# A nanobody against a bacterial zinc-finger domain protein

The starting design is a 122-residue nanobody (VHH) modelled against a bacterial protein containing a transcription factor zinc-finger domain. Its CDR2 runs along the target strand from L13 to F17 and rests against the helical residues A114, Y115, A118 and L119. CDR3 reaches target F120 and the region around R29.

Target: MIPVCPKCDVPLLILRFQEVEVDYCDRCRGLWLDAGEIEELLGPQRDDMLVRALNQPAEARPTRYLCPRCDQPLHEIPVLDVKLDRCPTGHGLWFDDGELRRVLARGGAQESVAYLNALFGKT

Starting nanobody: QVQLQESGGGLVQPGGSLRLSCSASGSISSFEAMGWYRQALGKQRELVANIFLMDIEAYIDSVKGRFTISRDNAKNMVYLQMNSLKPEDTAVYFCNADTDVYSRGSPDSQYWGQGTQVTVSS

In silico complex, binder last:
Amino acid sequence: MIPVCPKCDVPLLILRFQEVEVDYCDRCRGLWLDAGEIEELLGPQRDDMLVRALNQPAEARPTRYLCPRCDQPLHEIPVLDVKLDRCPTGHGLWFDDGELRRVLARGGAQESVAYLNALFGKT
Amino acid sequence: QVQLQESGGGLVQPGGSLRLSCSASGSISSFEAMGWYRQALGKQRELVANIFLMDIEAYIDSVKGRFTISRDNAKNMVYLQMNSLKPEDTAVYFCNADTDVYSRGSPDSQYWGQGTQVTVSS
């Protein structure tokens, strides 16, 4: 099954950076991270409170957007000052444009933020 | 104006390999993305692979694990190593450079080569 963007319904691209492969929509600049990949990008010095928020217990907050891995509705979870979309069966997380950079920056993952800035071509 | 010129296309049997090269007439270190698109007969041009600043690579799903994009800033070259070629990879391959990826491929920020034919014939 070819993974598609939950928002745009177009095939996702495969991005490689920092030994991680993520799925990317070049139409809306959203990113899909499989389970475990956000922790790799945060690195070994990651904030316990942030990790707990990312792994918070399931609540039924379904959206109309579908998981790229299983087509089940993604559920909204609050993390810091953003609302992320999480697969209820644990496949991963969807980040809208700018959200991953914000989460990684708050988590102190400076090297990962630099890679995201290069990808988006910020001035 | 930067000019892009592709080379390395040709005829190859299924399972074979080709390496495409794209030579730029000026420095490529300032381009935000460089990459390869392809256009098969009767189809729209599609992205195959991009390489961004800090050598971040992007691929469409159908070529993952078979194609590898790379660049050499000192030589102003971008490459596409194509392994395990299939008949469906047959297309004209175009080199592309983009000075502003925020524009999502705006015509004003992009430069294109003339294309090189790749034919995978069984």
């Amino acid at each position: 099954m070819i993974p598609v963007c939950p928002k745009c319904d177009v095939p996702l691209l495969i991005l490689r950076f920092q030994e991680v492969e993520v799925d990317y929509c070049d139409r809306c600049r959203g990113l899909w991270l499989d389970a475990g990949e956000i922790e790799e990008l945060l690195g070994p010095q990651r904030d316990d409170m942030l990790v707990r928020a990312l792994n918070q217990p399931a609540e039924a907050r379904p959206t109309r957007y579908l998981c790229p891995r299983c087509d089940q509705p993604l559920h909204e979870i609050p993390v810091l000052d953003v609302k992320l979309d999480r697969c209820p069966t644990g496949h991963g997380l969807w980040f809208d444009d700018g959200e991953l950079r914000r989460v990684l920056a708050r988590g102190g993952a400076q090297e990962s933020v630099a890679y995201l800035n290069a990808l988006f071509g910020k001035t | 104006q930067v000019q892009l010129q592709e080379s390395g296309g040709g005829l190859v049997q299924p399972g074979g390999s080709l390496r495409l090269s794209c030579s730029a007439s000026g420095s490529i270190s300032s381009f935000e993305a460089m990459g390869w698109y392809r256009q098969a007969l009767g189809k729209q041009r599609e992205l195959v692979a991009n390489i961004f600043l800090m050598d971040i690579e992007a691929y469409i799903d159908s070529v993952k694990g078979r194609f590898t994009i790379s660049r050499d800033n000192a030589k102003n070259m971008v490459y596409l190593q194509m392994n395990s070629l299939k008949p469906e990879d047959t297309a004209v391959y175009f080199c592309n450079a983009d000075t502003d990826v925020y524009s999502r491929g705006s015509p004003d920020s992009q430069y294109w080569g003339q294309g090189t034919q790749v034919t995978v014939s069984s």

Numbering is sequential along each chain and follows no antibody scheme. All structures and binding outcomes here come from evaluating computer models, with nothing measured. Each mutant is compared with the parent sequence, the best design up to that point.

## L53R/A58S

Given L53R/A58S, the model expects greatly diminished binding. In the parent's CDR2, L53 packs against target A118, while A58 only grazes target I14 and L15. The mutant has no reliable pose. A long cation or a new hydroxyl may suit these nonpolar surroundings poorly, but the two effects cannot be separated.

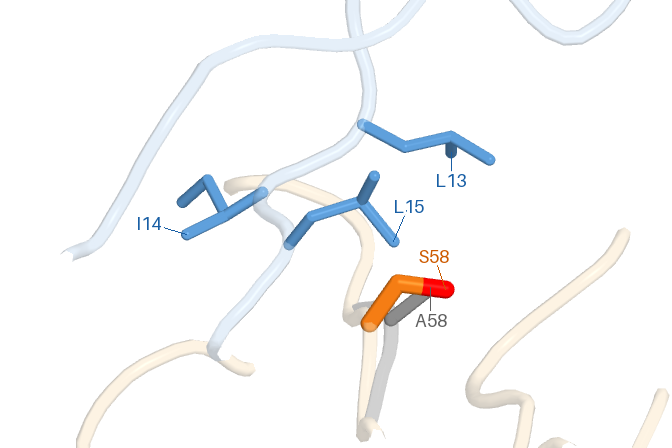
A58S, laid onto the earlier pose near target L13, I14 and L15, with the old side chain gray, the new one orange and target residues blue. Each close-up shows one of several predicted models, with close polar atoms joined by dashes; the text follows the consensus of the predictions, so the two can differ.

## E32D

E32D raises predicted affinity and enters the parent sequence. E32, in CDR1, lies against target G121, whereas the shorter aspartate keeps the charge but makes no consistent contact. The contacts do not explain the gain.

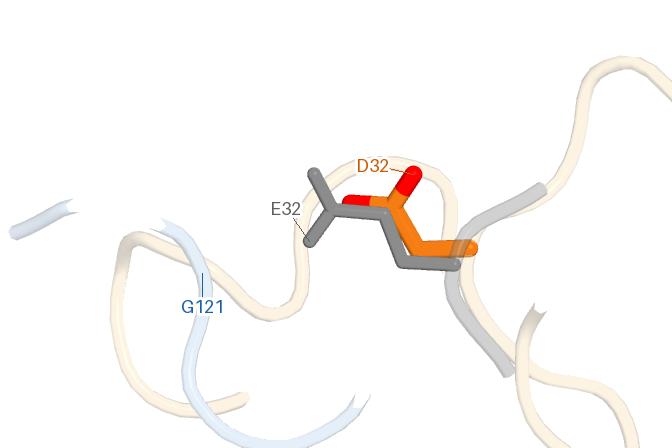
E32D with target G121.

## M54E

The M54E mutant is one to drop, with far weaker predicted binding. M54 in CDR2 covers target A114, Y115 and A118, and with glutamate the model cannot place the binder confidently. Pressing a carboxylate against this largely nonpolar helix face probably costs hydration with little in return.

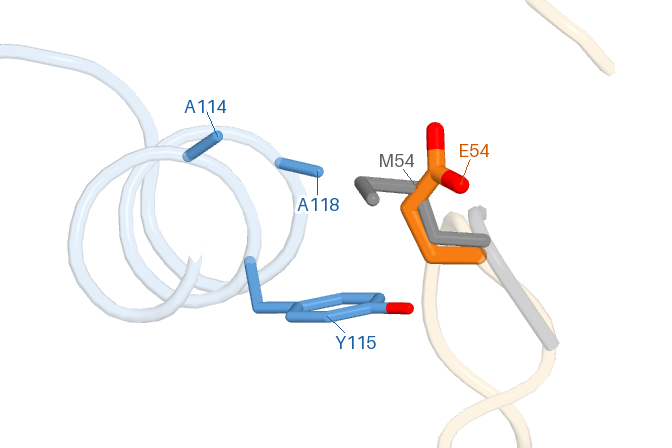
M54E with target A114, Y115 and A118.

## E57D/Y102D

The E57D/Y102D mutant is expected to bind much less avidly than the parent. E57 in CDR2 forms a backbone hydrogen bond and a salt bridge with target R16, and Y102 in CDR3 packs against target F120 and G121. No dependable pose remains. Aspartate shortens the acid's reach at 57 and exchanges a ring for a charge at 102, and either could be responsible.

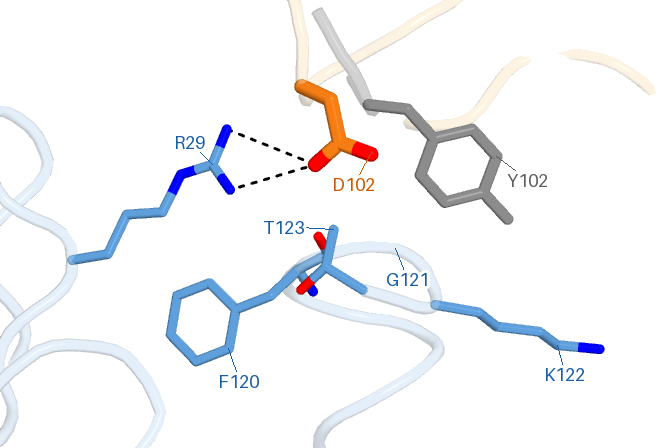
Y102D with target R29, F120, G121, K122 and T123.

## F52G

For F52G, the predicted verdict is strongly unfavorable. The CDR2 ring of F52 sits on target L119, and without it the binder's placement becomes uncertain. Glycine removes that hydrophobic contact and may also loosen the loop.

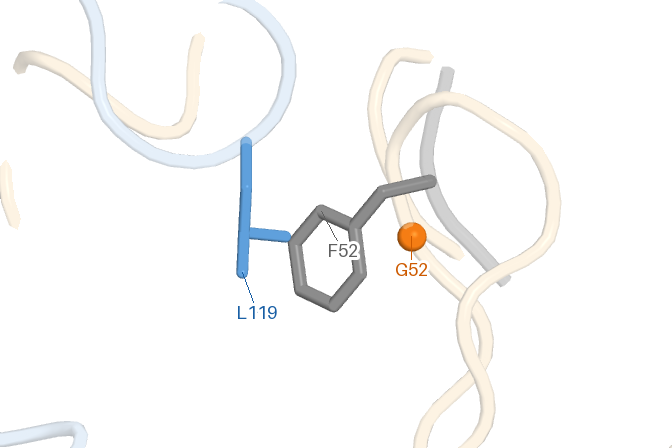
F52G with target L119.

## M54W/I56W

With M54W/I56W, expected binding falls sharply. M54 lies on the target helix, while its CDR2 neighbor I56 fits among target L15, F17, Y115 and L119, where strand and helix meet. The mutant yields no convincing pose. Both replacements are hydrophobic, so bulk or shape is the likelier problem, though neither can be blamed individually.

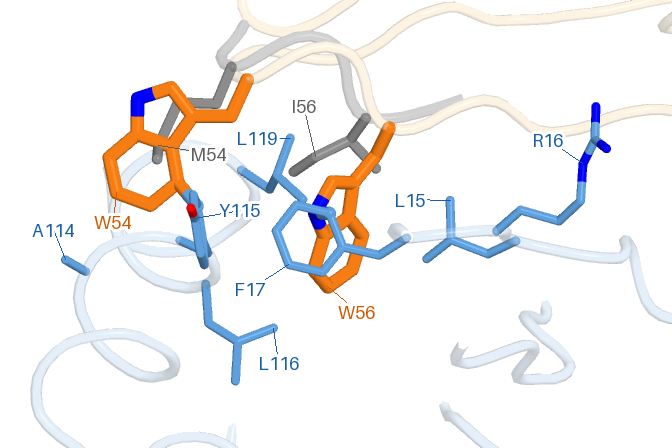
M54W/I56W with target L15, R16, F17, A114, Y115, L116 and L119.

## R104L

R104L lowers predicted affinity. R104 in CDR3 hydrogen-bonds to the backbone of target R27 and packs against R27 and R29, despite the like charge of R29. Leucine holds no steady contact, and binder Y102 shifts from target F120 to R29. Arginine's reach and hydrogen bonding seem to outweigh the repulsion.

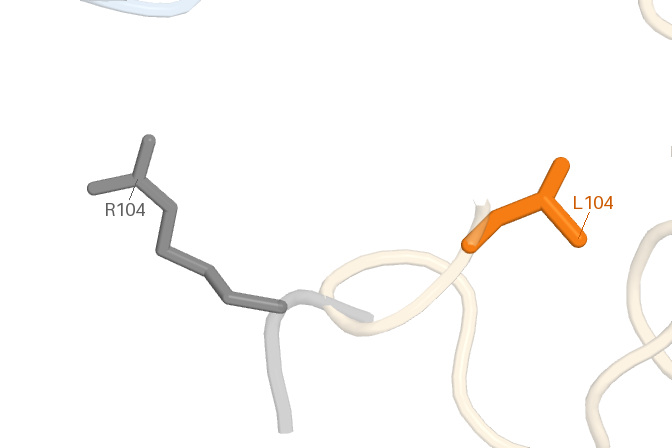
R104L, with the old binder laid onto the new pose and no target residue near enough to draw.

## M54K

The M54K mutant is set aside, as it is predicted to bind far worse. Methionine's packing on target A114, Y115 and A118 again gives way to an unresolved pose. Since both charge signs fare badly, this patch appears to need an uncharged side chain.

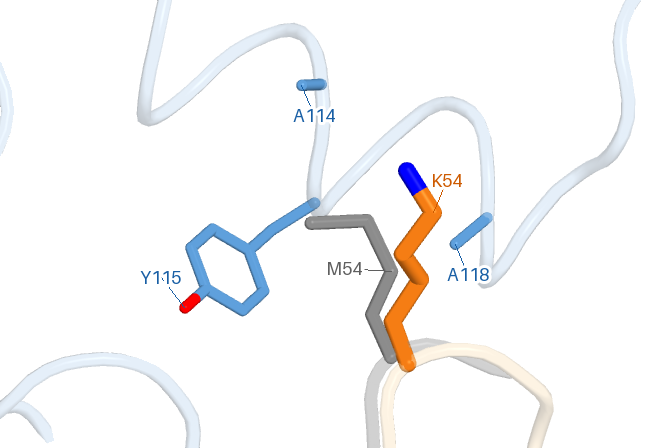
M54K, laid onto the earlier pose by target A114, Y115 and A118.

## E57Y

The E57Y mutant is predicted to bind much more weakly than the parent. Tyrosine could in principle keep the backbone hydrogen bond to target R16, but it cannot form the salt bridge, and no trustworthy pose emerges. This suggests that the glutamate side chain itself matters.

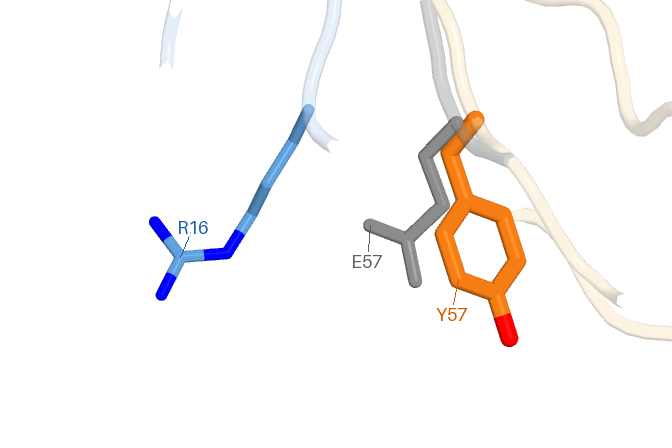
E57Y with target R16.

## Y59F

For Y59F, the predicted verdict is favorable, and the replacement is carried forward. This CDR2 position keeps its backbone hydrogen bond to target I14, and the ring now packs against I14 and R16. Framework D61 also gains contact with target I14. Losing the hydroxyl may let the ring settle closer to the strand.

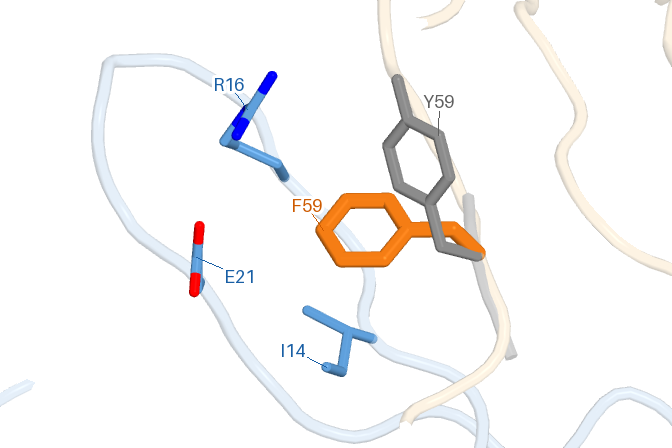
Y59F with target I14, R16 and E21.

## I56F

Given I56F, the model expects much poorer binding. Phenylalanine retains target F17 and Y115 and reaches L119, but loses L15. Binder A58 picks up target L13, while M54 loses target A114 and D61 loses target I2. The larger, flat ring seems to disturb the surrounding fit, consistent with the earlier mutant containing I56W.

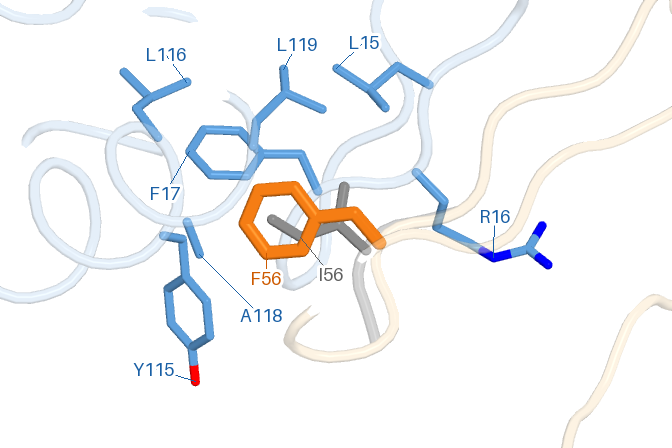
I56F with target L15, R16, F17, Y115, L116, A118 and L119.

## D100L

D100L cuts predicted affinity steeply. D100 in CDR3 has no regular target contact, whereas leucine packs on target L119 and forms a backbone hydrogen bond with R16. These contacts belong to a different pose, however, and involve residues that CDR2 engages in the parent. The aspartate may help maintain the original arrangement indirectly.

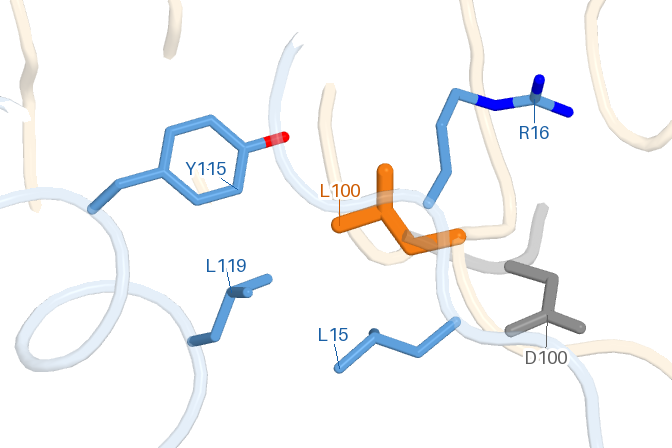
D100L, with the old binder laid onto the new pose, near target L15, R16, Y115 and L119.

## L53E

The L53E mutant brings no clear predicted gain or loss, so the parent stays. Leucine and glutamate both merely brush target A118. Position 53 is probably exposed enough to accept an acid, unlike neighboring 54. This does not settle whether arginine is tolerated there.

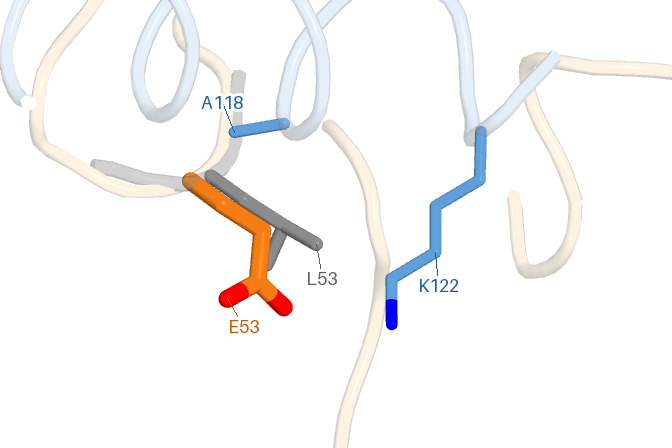
L53E with target A118 and K122.

## A58L/Y102T

The A58L/Y102T mutant is predicted to bind more avidly than the parent, and both replacements are kept. Where alanine only skims the strand, L58 packs against target L13, L15 and Y24. T102 gives up tyrosine's packing on target F120 and the backbone hydrogen bond to R29, leaving faint contact with F120 and G121. Filling hydrophobic space at 58 is a plausible source of the gain, but neither replacement is tested alone.

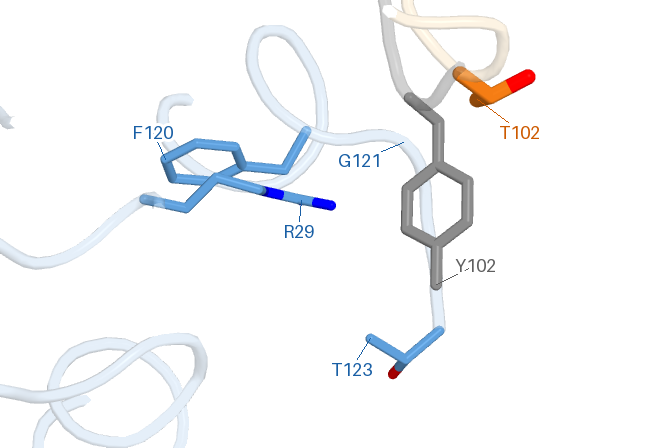
Y102T with target R29, F120, G121 and T123.

## F52W

For F52W, the predicted verdict is unfavorable. Tryptophan still packs on target L119, and binder I56 gains contact with it too, so the contacts do not account for the decline. Taken with F52G, the result suggests that phenylalanine is a suitable size here.

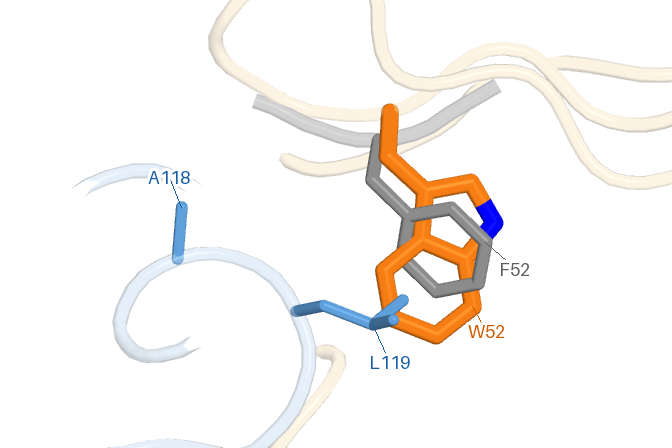
F52W with target A118 and L119.

## Final design: E32D/A58L/Y59F/Y102T

The best design overall carries these four replacements. It is predicted to bind far better than the starting design, with a confidently modelled interface.

Final nanobody: QVQLQESGGGLVQPGGSLRLSCSASGSISSFDAMGWYRQALGKQRELVANIFLMDIELFIDSVKGRFTISRDNAKNMVYLQMNSLKPEDTAVYFCNADTDVTSRGSPDSQYWGQGTQVTVSS

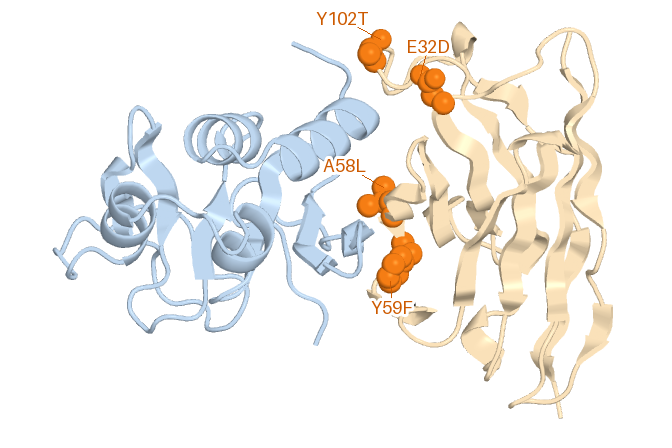
The whole final complex, with the target pale blue, the binder pale orange and side chains that differ from the start as orange spheres.

## What the predictions favor

The modelled interface rests mainly on CDR2. Against the target helix, the predictions favor phenylalanine at binder position 52 for L119, methionine at 54 for A114, Y115 and A118, and compact, branched isoleucine at 56 between helix and strand.

Along the strand, binder positions 57 and 59 supply backbone hydrogen bonds. Glutamate is favored at 57 to pair with target R16, and phenylalanine at 59 to cover I14 and R16. Leucine at 58 fits target L13, L15 and Y24, though its support comes from a double mutant. Framework I60, D61 and K64 extend the contact, with K64 forming a salt bridge to target E21.

Elsewhere in the binder, aspartate is preferred at 32 and 100, and arginine at 104, which hydrogen-bonds to target Y24 in the final model. Position 53 accepts glutamate, and 102 can do without a ring, at least alongside L58. The predictions argue against charge at 54, aromatic bulk at 56, losing the acid at 57, and either emptying or enlarging position 52.